# Binder design against a Cytophagales RelE/ParE family toxin

The target is a type II toxin-antitoxin system RelE/ParE family toxin from Cytophagales.

Target sequence: MQKNLEYDVEFTFHAREDIREIVLWYRNEVEGLEDRFLISLKSSIDLIARNPTNYQVNFGVIRSILLNRFPYRVYYFIEEKVIKILAVIHLKRSPRYIRKRLK

Starting minibinder: DSSSSSSGSSRARRIRRQFRKLYRAAKKLMAENDDDEEIAKKLLEVASKVPDAGSKITSKEMALHIYLALRLGYSEEEIEEMFRDQ

Folding the sequences together gives this model.
């Protein structure tokens, strides 16, 4: 008997909000660029799903992967057999720089 | 502090209480420890004892989000605002 050992991927509420804001930002900058971002994001999620412990631990149990061609890092953690995408955050940010909540 | 009337204030108060407990725990653990793995493990132990206040985020998810935000340099006010609409 062989079981499917791939992890389920879930996005936390805040991760979904991060992605929505990035998509809107790229669409407003260059039509079609948001689709390239989403392709890169999906590729990174697929890599995580195949080998979720393969990527370097950043902060205790929080791991991350750098998106290809976009300056964003996907932060995630593993709970049992579920990969939870915690946040998608620009690589270089000021502490006072809240992209979504302090405008 | 007794029961206030308002459709959303009870949930908002529970989420604020949940946040406050987890934020204080994260700050205390960070002050007491230099090892991220130890901090995260102990923080998750604290989170397992904090009741989930809302339907969109568990205490464990909130705790890890708080820890991530603290490590990325967000202020207490910035972090609290992340959960205000939760």
């Amino acid at each position: 008997m062989q079981k499917n050992l791939e992890y389920d991927v879930e996005f936390t509420f805040h991760a979904r909000e991060d992605i929505r804001e990035i998509v809107l930002w790229y669409r407003n900058e260059v039509e079609g660029l948001e689709d390239r971002f989403l392709i890169s994001l999906k590729s990174s999620i697929d890599l995580i799903a195949r080998n979720p412990t393969n990527y370097q631990v950043n902060f205790g149990v929080i791991r991350s992967i750098l998106l290809n061609r976009f300056p964003y890092r996907v932060y995630y953690f593993i709970e049992e057999k579920v990969i939870k995408i915690l946040a998608v955050i620009h690589l270089k940010r000021s502490p006072r720089y809240i992209r979504k909540r302090l405008k | 502090d007794s029961s206030s009337s308002s459709s959303g204030s009870s949930r908002a108060r529970r989420i604020r209480r949940q946040f406050r407990k987890l934020y204080r725990a994260a700050k205390k653990l960070m002050a007491e420890n230099d090892d991220d793995e130890e901090i995260a493990k102990k923080l998750l132990e604290v989170a397992s004892k904090v009741p989930d206040a809302g339907s969109k985020i568990t205490s464990k998810e909130m705790a890890l989000h708080i820890y991530l935000a603290l490590r990325l340099g967000y202020s207490e006010e910035e972090i609290e605002e992340m959960f205000r609409d939760q």

Nothing here has been measured: all structures and all effects on binding are a model's predictions.

## Helix 2 and the loop after helix 3

The first mutant changes L to P at position 44 of the binder, and predicted binding is far weaker than for the starting design, which remains the reference. L44 sits in helix 2 and has no lasting contact with the target, yet with proline there the model cannot place the binder reliably. Proline lacks the backbone NH that a helix needs for hydrogen bonding, so the likely cause is damage to the binder's own fold.

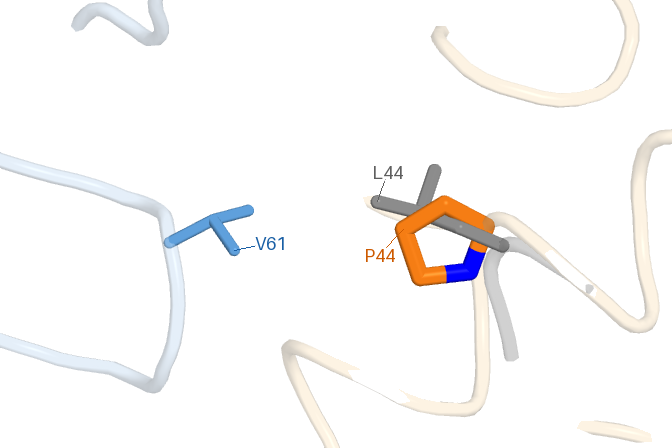
L to P at position 44, overlaid on the earlier design's pose near target V61, with the old side chain gray, the new one orange and target residues blue. Each close-up shows one of several predicted models, with close polar atoms joined by dashes; a bond that most other predictions lack is treated as absent in the text.

Changing G to S at position 73 leaves predicted binding about the same, and the glycine stays. In the loop after helix 3, G73 only grazes the target's P95, while serine makes no consistent contact. That light touch appears to contribute little.

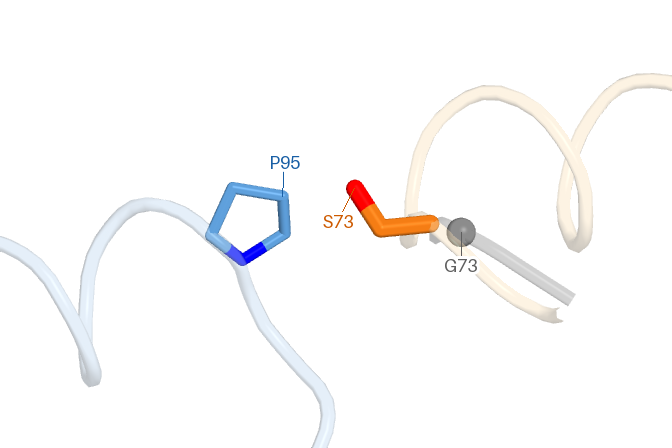
G to S at position 73, with target P95.

## The start of helix 3 and the loop before it

With E to Q at position 61, predicted binding is weaker, so the reference keeps its glutamate. This helix 3 residue rests against the target's T12 and forms a salt bridge with its K84. Glutamine retains the T12 contact but loses the bridge. Because the two side chains are nearly the same size and shape, the result points to the negative charge as the useful feature.

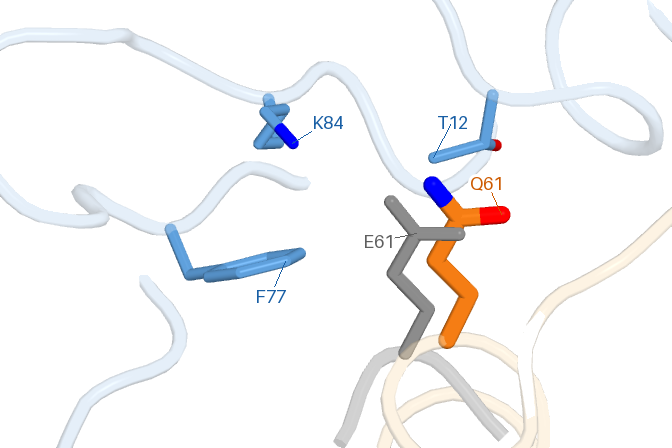
E to Q at position 61, with target T12, F77 and K84.

The change from I to T at position 57 gives stronger predicted binding, and this mutant becomes the reference. In the loop before helix 3, isoleucine just brushes the target's H14, and threonine brushes both F13 and H14. Such faint contacts do not explain the gain. A smaller, polar side chain may simply suit this loop better.

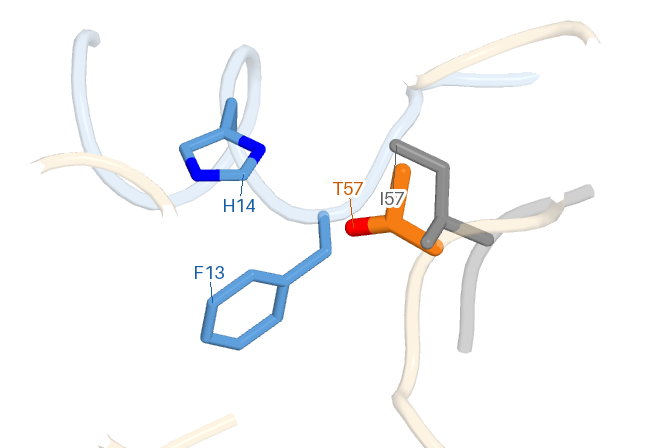
I to T at position 57, with target F13 and H14.

## Helices 4 and 1

For E to V at position 78, predicted binding is essentially unchanged, and the change is not kept. The glutamate, in helix 4, skims the target's P95, whereas valine lies against I98 and R99 in the target's C-terminal stretch. A hydrophobic side chain can find partners here, but to no evident benefit.

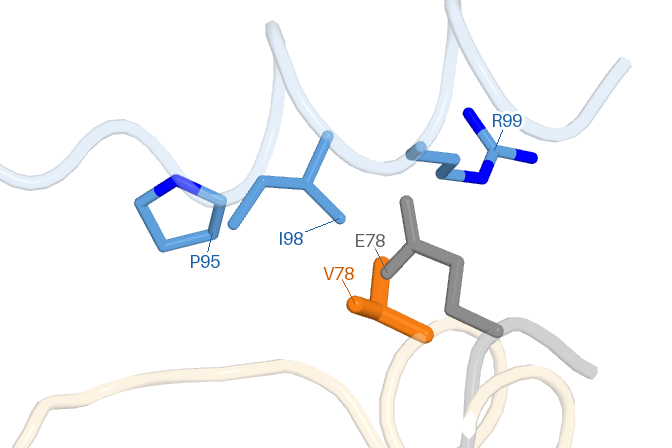
E to V at position 78, with target P95, I98 and R99.

Predicted binding also holds level with R to K at position 11, so the arginine remains. Neither side chain maintains contact with the target from this spot in helix 1. The swap preserves the positive charge, which makes it a mild test of the position.

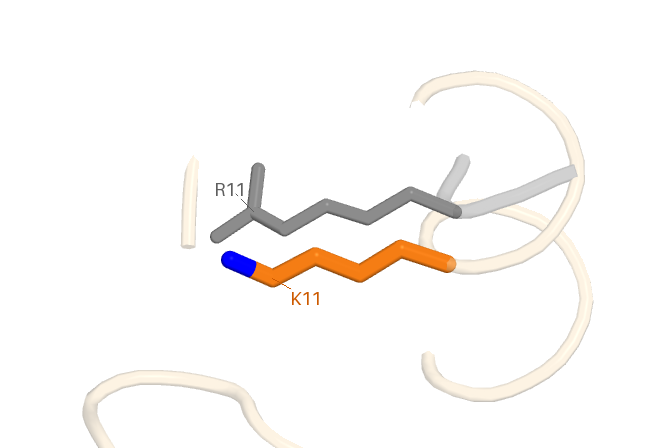
R to K at position 11, with no target residue near enough to draw.

## Helix 3 beside target H14 and L86

The next mutant has H to L at position 65. Predicted binding is stronger, and it takes over as the reference, with T57 retained. In the previous reference, the histidine lies against the target's H14, while leucine contacts both H14 and the strand residue L86. A nonpolar side chain plausibly suits the surface of L86 better than a polar ring does.

The binder's helix 4 contacts shift too. Its M82 trades a backbone hydrogen bond to target H14 for packing against that residue, and its F83 loses contact with H14. The gain is the net result of this rearrangement.

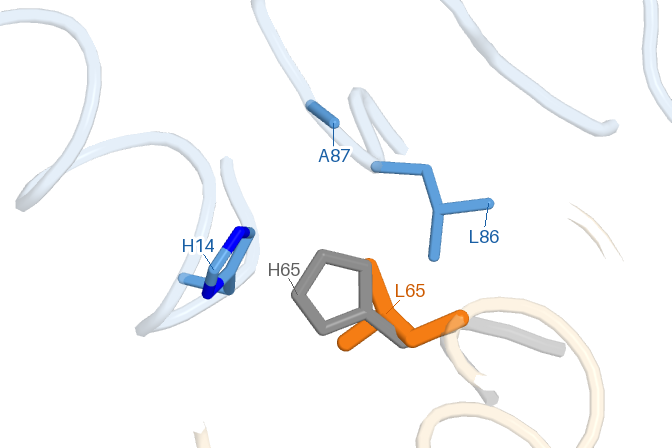
H to L at position 65, with target H14, L86 and A87.

## The target loop from F59 to V61

Changing A to S at position 40 makes predicted binding stronger, and the new reference carries S40 along with T57 and L65. Alanine in helix 2 sits against the target's V61. Serine keeps that contact and adds a hydrogen bond to the V61 backbone. Loops often leave backbone groups free to pair, and the hydroxyl probably helps by reaching one with very little added bulk.

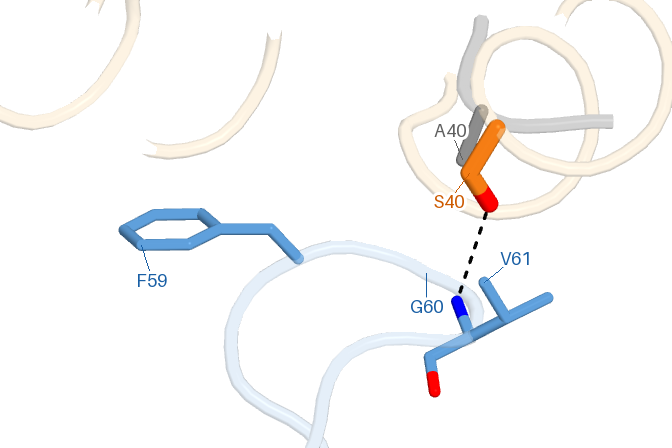
A to S at position 40, with target F59, G60 and V61.

With D to K at position 36, predicted binding is far weaker, and the mutant is dropped. The aspartate, a helical turn before S40, lies against the target's F59. With lysine, no dependable arrangement of the complex emerges, so there are no new contacts to interpret. The reversed charge may be unwelcome, either near the target or at the start of the binder's helix, where positive charge tends to be unfavorable.

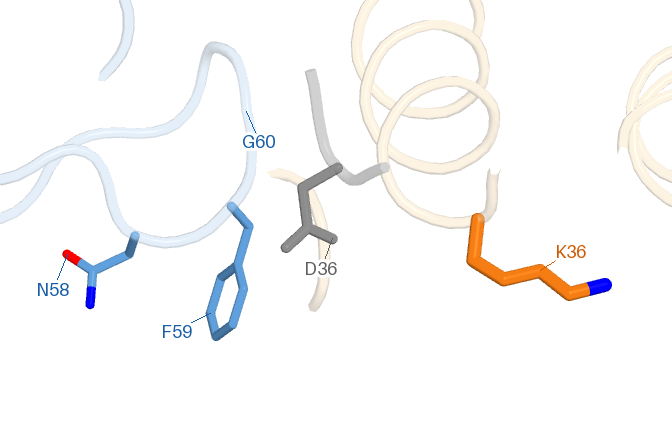
D to K at position 36, overlaid on the earlier design's pose near target N58, F59 and G60.

## Helix 4 at position 81

E to R at position 81 makes no real difference to predicted binding and is not adopted. Neither side chain holds a contact with the target. Elsewhere, the binder's G73 gains a backbone hydrogen bond to target R99, without apparent benefit. Charge reversal is tolerated at this position, unlike at 36.

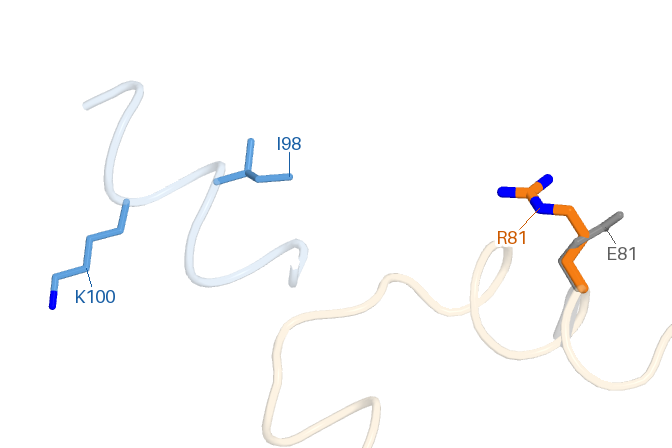
E to R at position 81, with target I98 and K100.

## Helices 2 and 3 around target F59

Predicted binding is weaker with S to Q at position 40, so serine stays. Glutamine keeps both the packing and the backbone hydrogen bond at the target's V61, and it adds a hydrogen bond to the F59 backbone and contact with G60. However, the binder's L72 loses its contact with F59. The longer side chain may disturb how this loop sits against helix 3. Taken with alanine and serine, the result suggests that the site favors a hydrogen bond from a small residue.

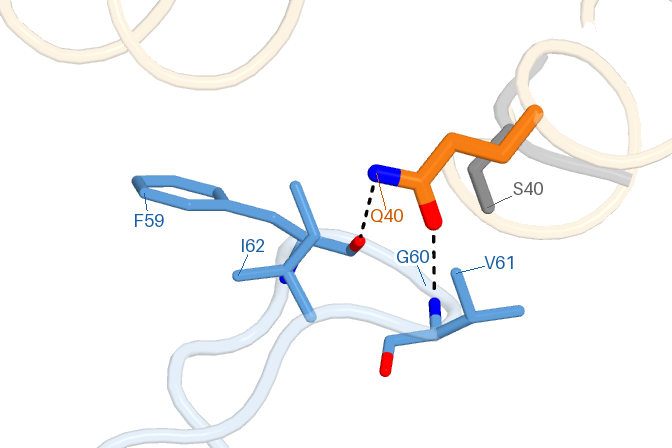
S to Q at position 40, with target F59, G60, V61 and I62.

Changing D to M at position 36 leaves predicted binding much as it is, and the reference keeps aspartate. Methionine lies against the target's F59 just as aspartate does, and the backbone hydrogen bond from binder G73 to target R99 appears again. A negative charge therefore seems unnecessary here. Methionine is also about as long as lysine, so the earlier loss more likely comes from positive charge than from size.

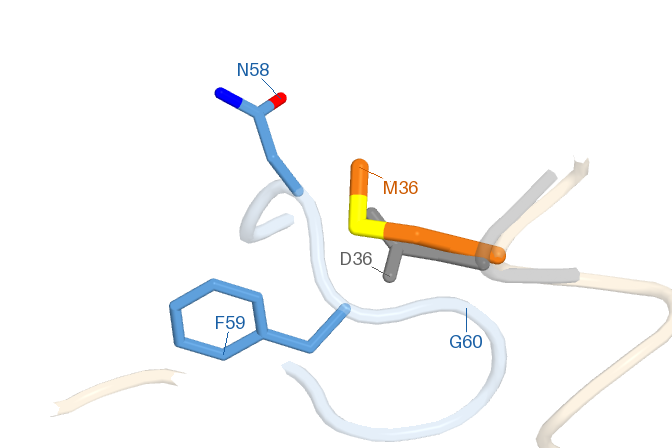
D to M at position 36, with target N58, F59 and G60.

The mutant with Y to H at position 67 has weaker predicted binding and is set aside. Tyrosine in helix 3 packs against the target's F59, which histidine only just reaches. The smaller, more polar ring probably covers too little of the phenylalanine to replace it.

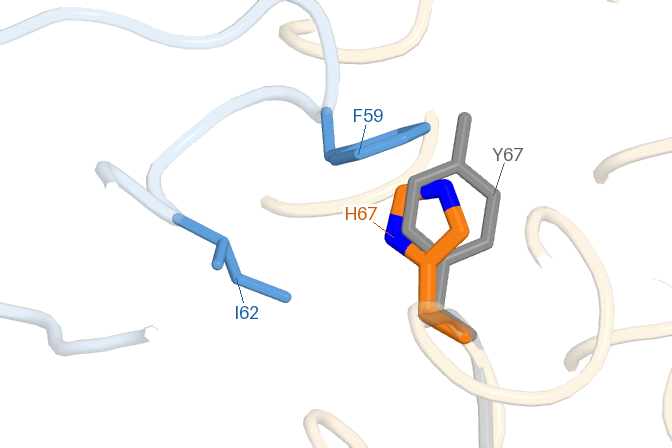
Y to H at position 67, with target F59 and I62.

For L to F at position 68, predicted binding is far weaker, and leucine is retained. L68 fits against the target's F59 and Y75, where the loop meets the strands. With phenylalanine, the model finds no convincing way to seat the binder. Both residues are hydrophobic, so shape is the probable problem: the rigid, larger ring may not fit the space that leucine fills.

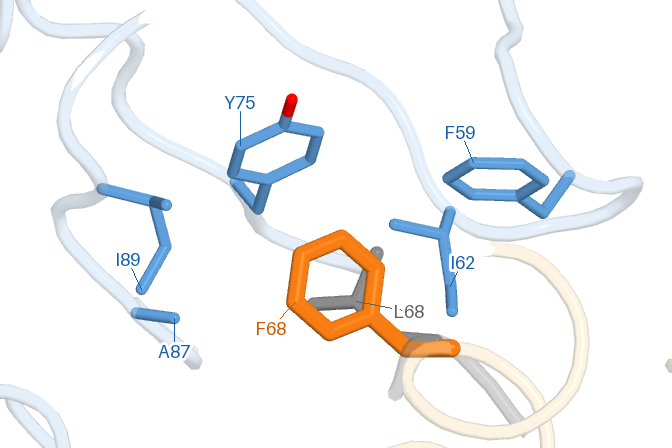
L to F at position 68, with target F59, I62, Y75, A87 and I89.

## Helix 4 and the target's C-terminal stretch

With E to D at position 78, predicted binding stays about level, and the change is not carried forward. Glutamate only skims the target's P95, but aspartate forms salt bridges with R96 and R99, and the binder's Y74 gains contact with target S94. These pairings may be too exposed to water to add much. As with valine at this position, new contacts with this stretch bring no predicted advantage.

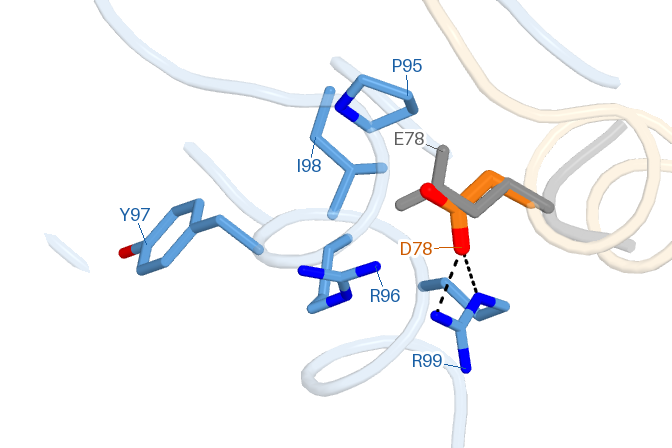
E to D at position 78, with target P95, R96, Y97, I98 and R99.

E to L at position 81 has no appreciable effect on predicted binding, so the reference stands. Like glutamate, leucine finds no lasting partner on the target, and its hydrophobic surface seems to go unused.

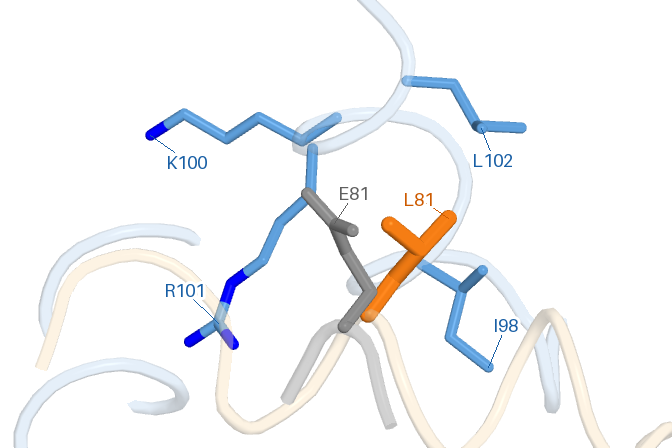
E to L at position 81, with target I98, K100, R101 and L102.

Changing E to K at position 81 likewise leaves predicted binding about the same, and glutamate stays. Lysine makes no persistent target contact either. Acidic, basic and hydrophobic residues all behave alike here, consistent with a position outside the working interface.

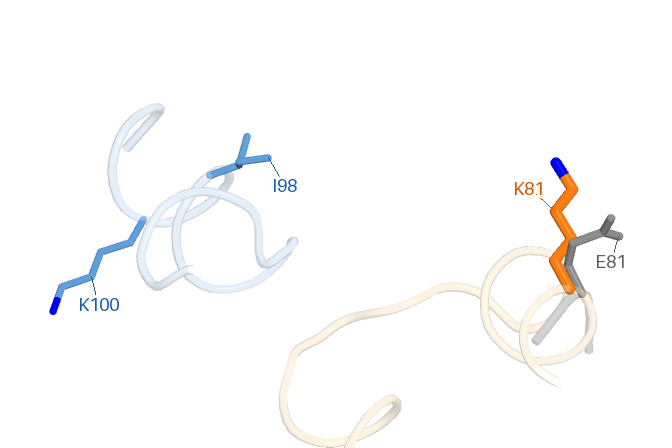
E to K at position 81, with target I98 and K100.

## Helix 3 beside target E79

For K to R at position 60, predicted binding is virtually unchanged, and lysine is kept. Both side chains form a salt bridge with the target's strand residue E79. Either positive group appears to serve, although no neutral residue is tested to show how much the bridge contributes.

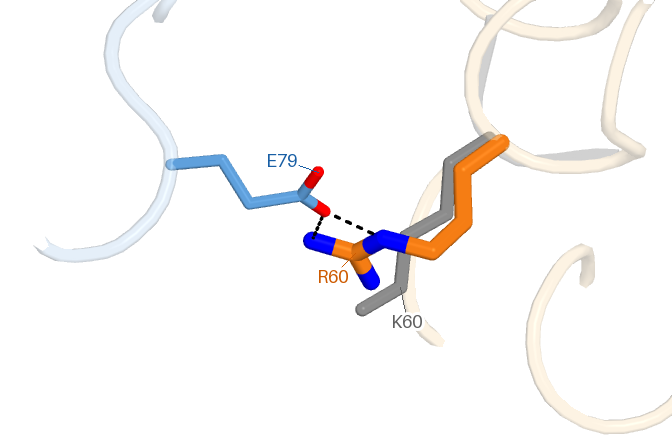
K to R at position 60, with target E79.

## The resulting design

The best design combines A to S at position 40, I to T at position 57 and H to L at position 65. Its predicted binding is far stronger than that of the starting design, and the model is confident in its interface.

Final sequence: DSSSSSSGSSRARRIRRQFRKLYRAAKKLMAENDDDEEISKKLLEVASKVPDAGSKTTSKEMALLIYLALRLGYSEEEIEEMFRDQ

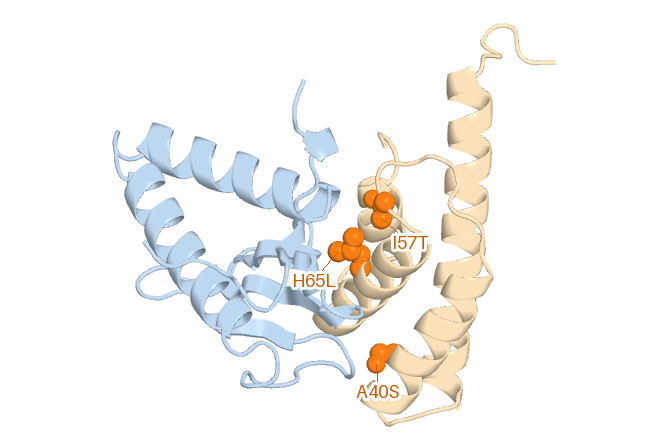
The whole final complex, with the target pale blue, the binder pale orange and the side chains that differ from the start as orange spheres.

## What this target wants from a binder

The predictions favor a hydrophobic face on helix 3, laid against the target's F59 loop and neighboring strands. They prefer leucine to histidine at 65, against target H14 and L86, tyrosine to histidine at 67, against F59, and leucine to phenylalanine at 68, against F59 and Y75. The binder's L64 contacts target V61, I62, F77 and L86, and its R71 and L72 also lie against F59, though these positions are untested.

Around that face, the predictions favor an acid at 61 to pair with target K84, serine at 40 to reach the V61 backbone, and threonine over isoleucine at 57. Position 60 accepts lysine or arginine opposite target E79, and position 36 accepts aspartate or methionine.

The changes to avoid, by the same predictions, are proline within helix 2, lysine at 36, added bulk at 40 or 68, a smaller polar ring at 67 and loss of the charge at 61. Those tried at 11, 73, 78 and 81 make little difference, even when they add contacts with the target's C-terminal stretch.